Substitutions in an antibody Fv against Geobacillus FbpA

A glutamate ringed by antibody side chains marks this site on the target, Fur-regulated basic protein FbpA from Geobacillus. All the complexes here are modelled, so structures and binding outcomes alike are predictions rather than measurements.

Target sequence: MMEGTKMGSLYRYFQKSEVEREMKRHNAIQQLRQMGINEFKGQRIDEFDYEELKWILAVERAKRDE

Starting Fv: VH: QVQLVQSGAEVKKPGASVKVSCKASGYTFTIRYLHWVRQAPGQGLEWMGYISPYSGSTNYHQNFKDRVTMTRDTSISTAYMELSRLRSDDTAVYYCARVIDRYTPRDGLDPWGQGTTVTVSS VL: DIVMSQSPSSLSASVGDRVTITCKSSQSLFSIFSNKDALAWYQQKPGKSPKLLIYWASTLHSGVPDRFSGSGSGTDFTLTISSLQPEDFATYYCQQYFIGYTFGQGTKLEIK

Structure prediction before any mutation:
Amino acid sequence: MMEGTKMGSLYRYFQKSEVEREMKRHNAIQQLRQMGINEFKGQRIDEFDYEELKWILAVERAKRDE
Amino acid sequence: QVQLVQSGAEVKKPGASVKVSCKASGYTFTIRYLHWVRQAPGQGLEWMGYISPYSGSTNYHQNFKDRVTMTRDTSISTAYMELSRLRSDDTAVYYCARVIDRYTPRDGLDPWGQGTTVTVSS
Amino acid sequence: DIVMSQSPSSLSASVGDRVTITCKSSQSLFSIFSNKDALAWYQQKPGKSPKLLIYWASTLHSGVPDRFSGSGSGTDFTLTISSLQPEDFATYYCQQYFIGYTFGQGTKLEIK
């Protein structure tokens, strides 16, 4: 019974962290779009994961002397 | 028990619009992309586009981008595909399908909805 | 669009046969970010929705029998059924998801 309650709490924690990761990814996408960047190396920017987007942001900011 | 359940069959006249629903259950709706794919009678599969349920952002195949609108309502875990200015060659089964991985539209598709038959006839 | 060409368009085979179906793309599907080829295989039986078999060219989807395998890279890909079962008679599609989301035209596998 305590295990069931503990598992339920862990499930809700994991759902929240999944949504927060997706939020961060979409924030990075929005930052690139605000810079006028909608593709990178032939792929739409909304198709990259968060770590790739951070790298793309760093590359594109360096190009723009930002 | 991940499921995608689509709305029922539709019969339409040329020039009308159709809106197909796709209700998701058994997973976190907002973190997995949904694709729409159609299949004309006796033909292969034709990709139409995808939507991010998180943001509502879409990518449409060029053949449909002036006639298709994909939306979602996160409060009821439901995605929608609306196709306007229907023609007889839009007669097909329309599927929604979920990307198997989180946080990307680029992967295999599982599960698929049961399909929605749309018949366009004069 | 990246064009996906399957061959053969149809074939007849007997239970127990080894079957190969090929899929060729008009350009490489290799993703340097994923270090894998962006190619999936689906099975579709009449009146049913497609079912995922293989993704990233060679990864077997959960619950799919291990008589199914995917191989190939770059532009040339193969789906193999090592010992055909009665339930394997279906139409098979490849799909690229490298740039765009193009399906092959399908291969119909019929019982001999």
């Amino acid at each position: 019974m305590m295990e069931g309650t503990k598992m339920g709490s862990l499930y809700r924690y994991f759902q929240k962290s999944e949504v927060e990761r997706e939020m961060k990814r979409h924030n990075a996408i929005q930052q690139l779009r605000q810079m006028g960047i909608n593709e990178f190396k032939g792929q739409r920017i909304d198709e990259f994961d968060y770590e790739e987007l951070k790298w793309i942001l760093a590359v594109e900011r360096a190009k723009r002397d930002e | 028990q991940v499921q995608l359940v689509q709305s029922g069959a539709e019969v339409k006249k040329p020039g009308a619009s159709v809106k197909v629903s796709c209700k998701a259950s058994g997973y976190t709706f907002t973190i997995r992309y949904l694709h729409w794919v159609r299949q004309a009678p006796g033909q292969g599969l034709e990709w139409m586009g995808y939507i991010s349920p998180y943001s509502g952002s879409t990518n449409y195949h060029q053949n449909f981008k002036d006639r298709v609108t994909m939306t979602r309502d996160t409060s009821i875990s439901t995605a929608y595909m609306e196709l306007s200015r229907l023609r007889s060659d839009d007669t097909a089964v329309y599927y929604c399908a979920r990307v198997i991985d989180r946080y990307t539209p680029r992967d295999g598709l599982d599960p698929w909805g049961q399909g929605t038959t749309v018949t366009v006839s004069s | 669009d990246i064009v996906m060409s399957q061959s053969p368009s149809s074939l007849s085979a007997s239970v127990g046969d080894r079957v190969t179906i090929t899929c060729k793309s008009s350009q490489s599907l290799f993703s340097i970010f994923s270090n894998k080829d962006a190619l999936a295989w689906y099975q579709q039986k009449p009146g049913k929705s497609p079912k995922l078999l293989i993704y990233w060219a060679s990864t077997l989807h959960s619950g799919v029998p291990d008589r199914f395998s995917g191989s190939g890279s770059g532009t040339d890909f193969t789906l193999t059924i090592s010992s055909l079962q009665p339930e394997d008679f279906a139409t098979y599609y490849c799909q690229q998801y490298f740039i765009g989301y193009t399906f092959g035209q399908g291969t119909k596998l019929e019982i001999k």

Binder residues are labelled HC (heavy chain) or LC (light chain) and numbered sequentially along each chain. The glutamate is target Glu47, initially surrounded by HC Tyr50, HC Pro105, HC Arg106 and LC Tyr101. The heavy chain also lies along a target helix running from Glu18 through His26.

1. When introduced into this binder, HC tyrosine 103 to glycine improves predicted binding. In CDR-H3, the tyrosine lies against target Glu18, Arg21 and Glu22 and hydrogen bonds to the Glu18 backbone. Glycine keeps only the main-chain bond to target Arg25, and HC Ile31 loses touch with target Glu22, but HC Thr104 gains a hydrogen bond to the target Glu47 backbone. Perhaps the loop settles better without the ring. The glycine is carried forward.

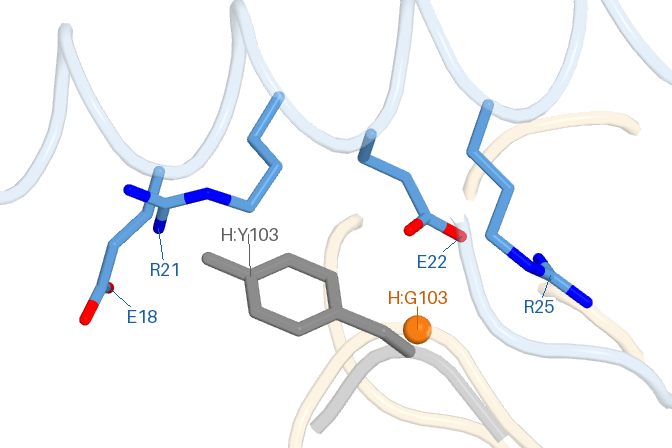
HC tyrosine 103 (gray) to glycine (orange), with target Glu18, Arg21, Glu22 and Arg25 in blue. The close-ups each come from a single predicted structure, whose polar contacts are dashed; only those that persist from model to model count as bonds in the text.

2. LC phenylalanine 33 to serine is predicted to be highly unfavorable for binding. In the best design so far, this CDR-L1 ring nestles among target Phe40, Phe48, Glu52, Trp55 and Ile56, a largely hydrophobic patch. The mutant cannot be placed reliably on the target, but a small hydroxyl side chain presumably leaves that patch uncovered. Phenylalanine stays.

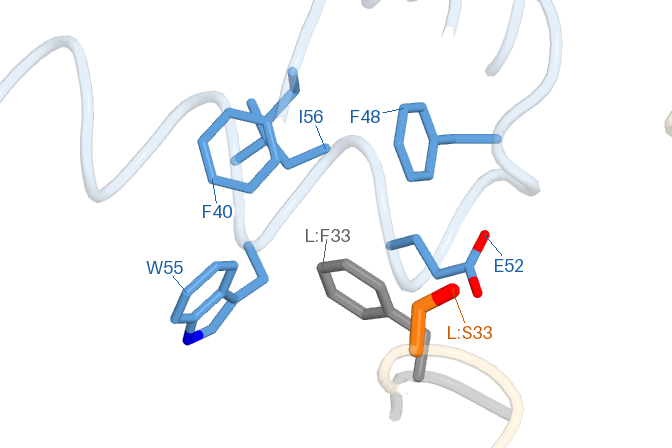
LC phenylalanine 33 to serine, overlaid on the earlier pose beside target Phe40, Phe48, Trp55 and Ile56.

3. Binding is next assessed for LC phenylalanine 33 to asparagine; the mutant is predicted to bind far less strongly than the best design so far. Again no dependable complex emerges. Asparagine is larger than serine, but its amide prefers water or hydrogen-bond partners and is probably no better suited to the target's aromatic rings. It is dropped.

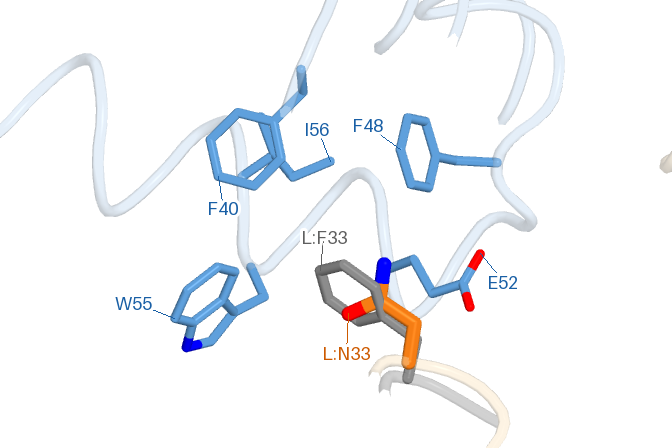
LC phenylalanine 33 to asparagine, superimposed on the earlier pose near target Phe40, Phe48, Trp55 and Ile56.

4. Here HC tyrosine 54 to phenylalanine and HC serine 55 to glycine are examined together. Predicted binding is greatly diminished. In CDR-H2, the tyrosine rests on target Glu22, Met23 and His26, while the serine only grazes His26. The pair removes hydroxyl groups and may loosen the backbone, but the mutant's placement is uncertain and neither substitution can be blamed alone. Neither is kept.

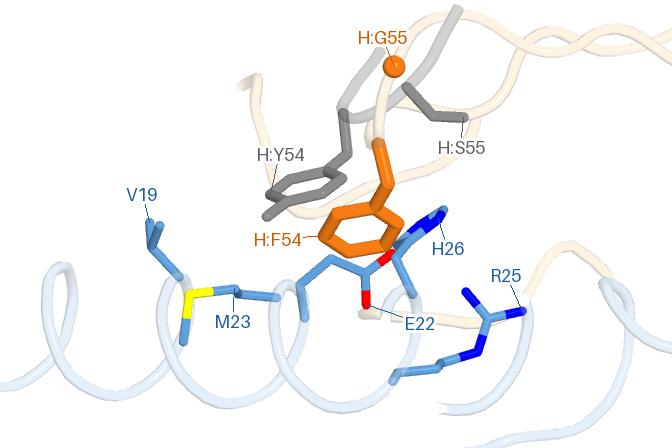
HC tyrosine 54 to phenylalanine and serine 55 to glycine, laid onto the earlier pose by target Glu22, Met23 and His26.

5. If the binder takes on HC asparagine 59 to proline, its engagement with the target is expected to be severely impaired. This CDR-H2 asparagine lies against target Arg44 and hydrogen bonds to it and to Glu47. Proline has no polar side chain and could distort the local strand, although there is no trustworthy model of the complex to confirm this. Asparagine remains.

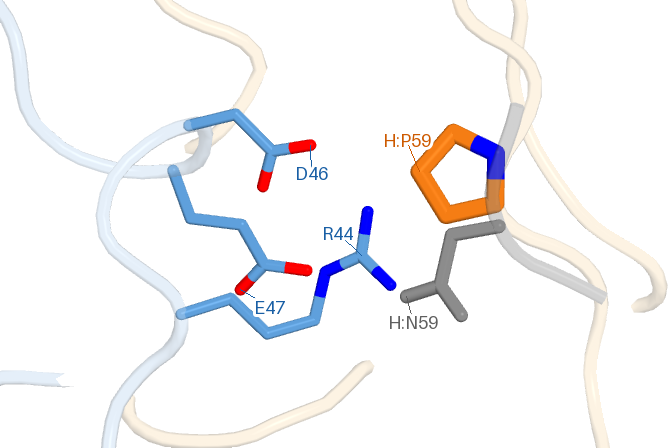
HC asparagine 59 to proline, with target Arg44, Asp46 and Glu47.

6. Introduced at the same position, HC asparagine 59 to glutamate impairs predicted binding. Glutamate stays against target Arg44 and forms a salt bridge with it. However, the asparagine's hydrogen bonds go, as does the bond from the HC Thr58 backbone to target Arg44. The charge pair apparently fails to repay those losses, and the substitution is discarded.

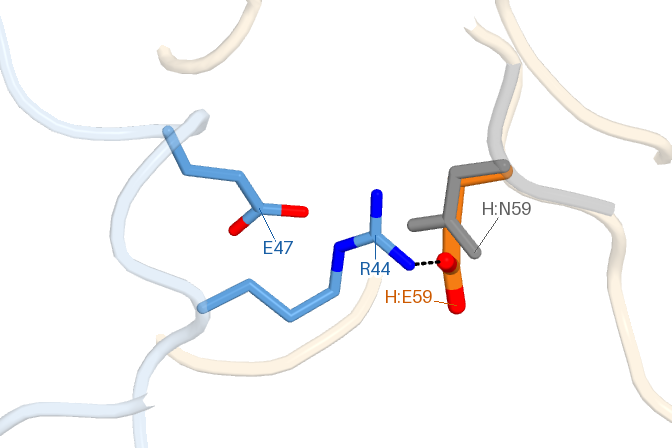
HC asparagine 59 to glutamate, beside target Arg44 and Glu47.

7. HC asparagine 59 to methionine, combined with LC phenylalanine 33 to histidine, is computed to be very unfavorable for binding. Methionine cannot reproduce the amide's hydrogen bonds to target Arg44 and Glu47, and histidine offers the hydrophobic patch a smaller, more polar ring. Either could be responsible, and the mutant finds no convincing position on the target. Both are set aside.

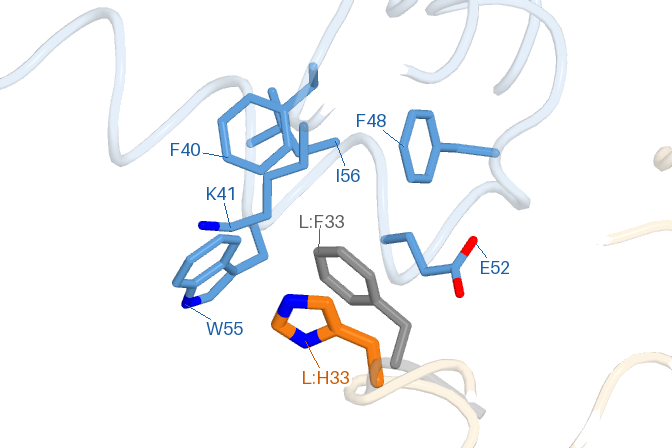
LC phenylalanine 33 to histidine, overlaid on the earlier pose among target Phe40, Phe48, Trp55 and Ile56.

8. Binding is assessed for HC isoleucine 31 to threonine; this mutant is modelled to bind much less strongly than the best design so far. The CDR-H1 isoleucine leans on target Glu18 and Val19. Threonine is similarly branched but shorter and more polar, so it may lose nonpolar contact with the helix, though its binding geometry is unresolved. Isoleucine is retained.

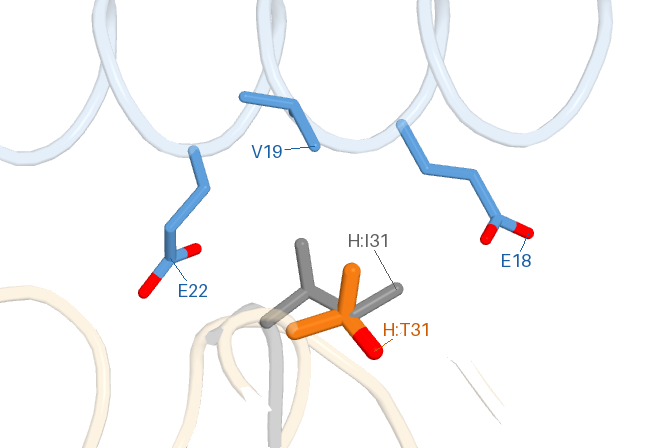
HC isoleucine 31 to threonine, placed on the earlier pose with target Glu18, Val19 and Glu22.

9. Here HC serine 57 to aspartate is examined. Predicted binding is enhanced by it. The CDR-H2 serine merely brushes target Arg33, Arg44 and Asp46, whereas aspartate makes a salt bridge with Arg33. It also comes close to the negative charge of target Asp46, but the attraction seems to outweigh the repulsion. The aspartate joins the design.

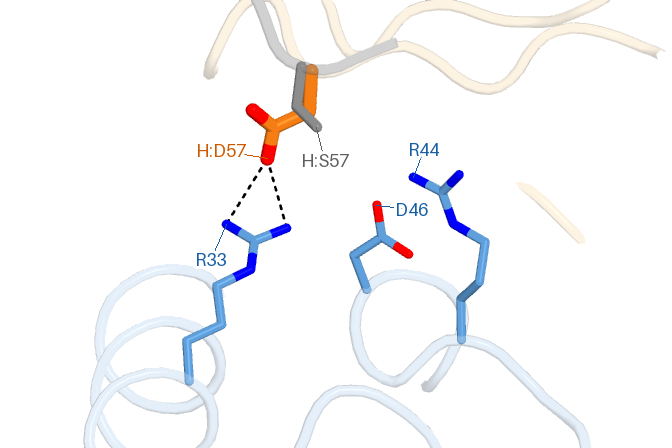
HC serine 57 to aspartate, with target Arg33, Arg44 and Asp46.

10. If the binder takes on LC serine 34 to lysine, its engagement with the target is expected to be enhanced. This CDR-L1 serine scarcely reaches target Glu52. The longer, positively charged lysine forms salt bridges with target Asp49 and Glu52, plausibly adding a grip on the acidic edge of the hydrophobic patch. It is carried forward.

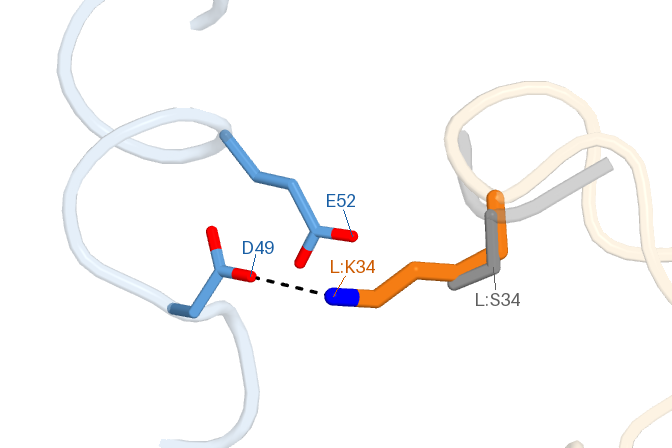
LC serine 34 to lysine, beside target Asp49 and Glu52.

11. When introduced together, HC isoleucine 31 to tryptophan and HC tyrosine 54 to phenylalanine sharply impair predicted binding. Both original residues sit on the same target helix, the first at Glu18 and Val19, the second at Glu22, Met23 and His26. Tryptophan may be too bulky, or the tyrosine hydroxyl may matter, but the modelled complex is unreliable and neither substitution is tested alone. The pair is dropped.

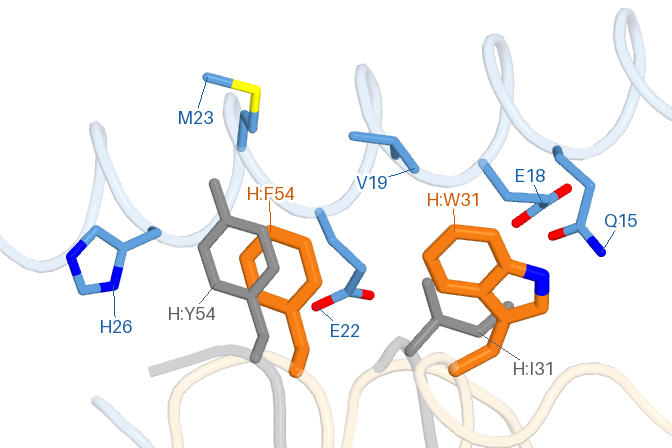
HC isoleucine 31 to tryptophan and tyrosine 54 to phenylalanine, with target Glu18, Val19, Glu22, Met23 and His26.

12. HC aspartate 57 to serine, together with LC phenylalanine 33 to isoleucine, is predicted to be unfavorable for binding. Serine gives up the salt bridge to target Arg33. LC Lys34 still touches target Glu52 but no longer pairs with its charge, and HC Asp101 approaches the like-charged target Asp49. Isoleucine contacts the same patch as phenylalanine, so undoing mutant 9 could explain much of the decline. Neither substitution is kept.

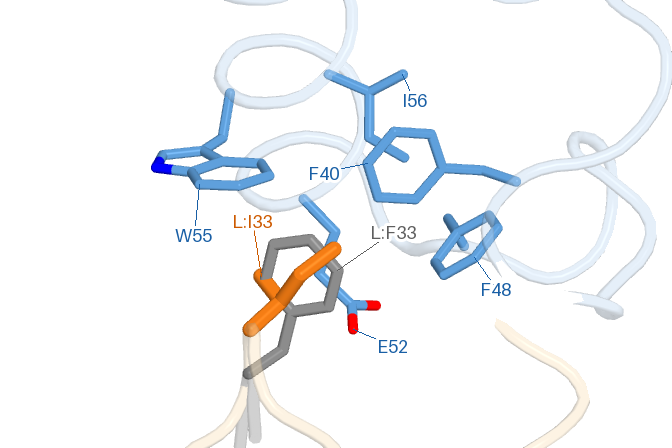
LC phenylalanine 33 to isoleucine, among target Phe40, Phe48, Glu52, Trp55 and Ile56.

13. Binding is assessed for LC phenylalanine 98 to histidine with LC tyrosine 101 to arginine; the mutant is predicted to bind more strongly than the best design so far. In CDR-L3, histidine keeps the backbone hydrogen bond to target Gln43 and adds one from its side chain, while arginine replaces the tyrosine's hydrogen bond and packing at target Glu47 with a salt bridge. HC Tyr50 and HC Pro105 now engage target Asp46, which is no longer close to HC Asp57, and HC Ser52 bonds to target His26. Against that, hydrogen bonds are lost from HC Tyr33 to the target Asp46 backbone and from HC Asn59 to target Glu47. Better polar complementarity is a likely reason, but the credit belongs to the pair, and both are adopted.

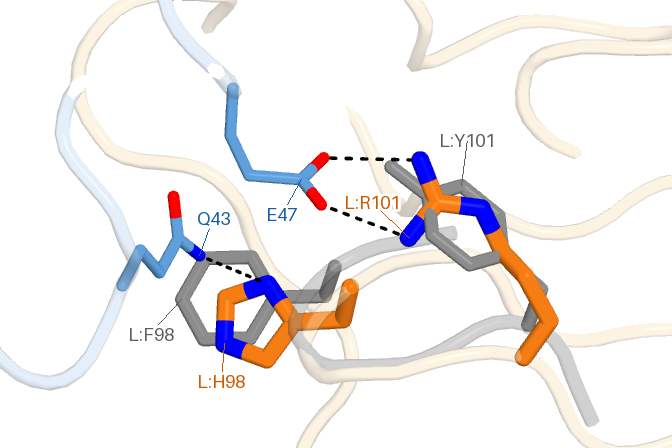
LC phenylalanine 98 to histidine and tyrosine 101 to arginine, with target Gln43 and Glu47.

14. Here HC tyrosine 54 to arginine is examined. Computed binding is greatly diminished by it. Arginine still lies on target Glu22, Met23 and His26, so its own contacts do not explain the drop. Elsewhere, HC Ser55 parts from target His26, HC Pro105 from target Asp46 and HC Arg106 from target Gln43, hinting that tyrosine helps seat the whole heavy chain. Tyrosine stays.

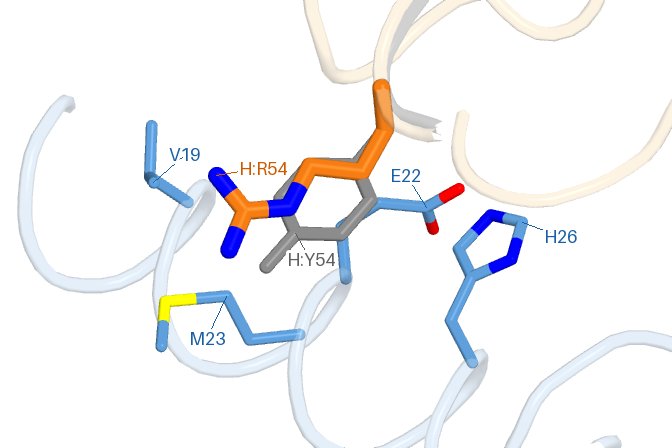
HC tyrosine 54 to arginine, beside target Val19, Glu22, Met23 and His26.

15. If the binder takes on HC tyrosine 50 to lysine, its engagement with the target is expected to be impaired. This CDR-H2 tyrosine hydrogen bonds to target Asp46 and Glu47 and presses against the latter. Lysine forms a salt bridge with Glu47, whose backbone gains a bond from HC Arg106, but it also brings positive charge near target Arg44. That repulsion may be why HC Thr58 and HC Asn59 lose their hydrogen bonds to Arg44. The lysine is not kept.

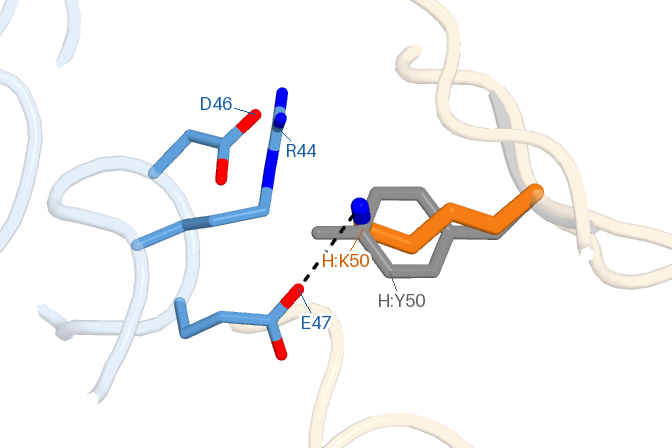
HC tyrosine 50 to lysine, with target Arg44, Asp46 and Glu47.

16. HC tyrosine 33 to glutamine, paired with HC asparagine 59 to glutamate, is predicted to be strongly unfavorable for binding. The CDR-H1 tyrosine lies against target Arg25 and hydrogen bonds to it; glutamine bonds to target Glu22 instead. The new glutamate touches target Arg44 without a salt bridge and sits near the like charges of target Asp46 and Glu47, while HC Tyr50 loses its bond to Glu47. Glutamate was already unfavorable in mutant 6, so the glutamine's share is unclear. Both are discarded.

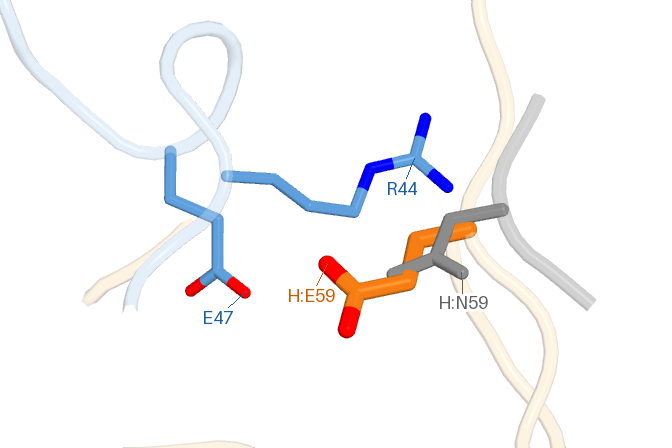
HC asparagine 59 to glutamate, near target Arg44 and Glu47.

The best design overall is mutant 13, which carries HC Asp57, HC Gly103, LC Lys34, LC His98 and LC Arg101. It is predicted to bind far better than the starting Fv, and its interface is modelled with confidence.

Final Fv: VH: QVQLVQSGAEVKKPGASVKVSCKASGYTFTIRYLHWVRQAPGQGLEWMGYISPYSGDTNYHQNFKDRVTMTRDTSISTAYMELSRLRSDDTAVYYCARVIDRGTPRDGLDPWGQGTTVTVSS VL: DIVMSQSPSSLSASVGDRVTITCKSSQSLFSIFKNKDALAWYQQKPGKSPKLLIYWASTLHSGVPDRFSGSGSGTDFTLTISSLQPEDFATYYCQQYHIGRTFGQGTKLEIK

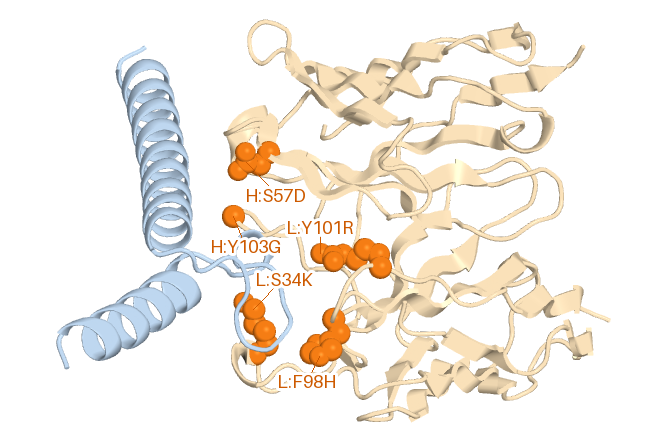
The whole final complex, with the target pale blue, the binder pale orange and side chains that differ from the start as orange spheres.

The predictions favor a binder that covers this target's nonpolar surfaces and pairs with the charges around them. For packing, they favor a large hydrophobic side chain at LC 33, with phenylalanine the best supported, and HC Ile31 and HC Tyr54 along the target helix. HC Tyr33 and HC Gly103 hold target Arg25, with glycine preferred over the original bulky ring. Around target Arg44, Asp46 and Glu47, neutral hydrogen-bonding residues fare best at HC 50 and HC 59, namely tyrosine and asparagine.

Charge is favored where it replaces a marginal contact, as with aspartate at HC 57 facing target Arg33 and lysine at LC 34 facing target Asp49 and Glu52. LC Arg101 and LC His98 are favored as a pair against target Glu47 and Gln43. The predictions argue against small polar residues at LC 33 or HC 31, arginine at HC 54, proline at HC 59, and salt bridges at HC 50 or HC 59 that come at the expense of the hydrogen bonds to target Arg44.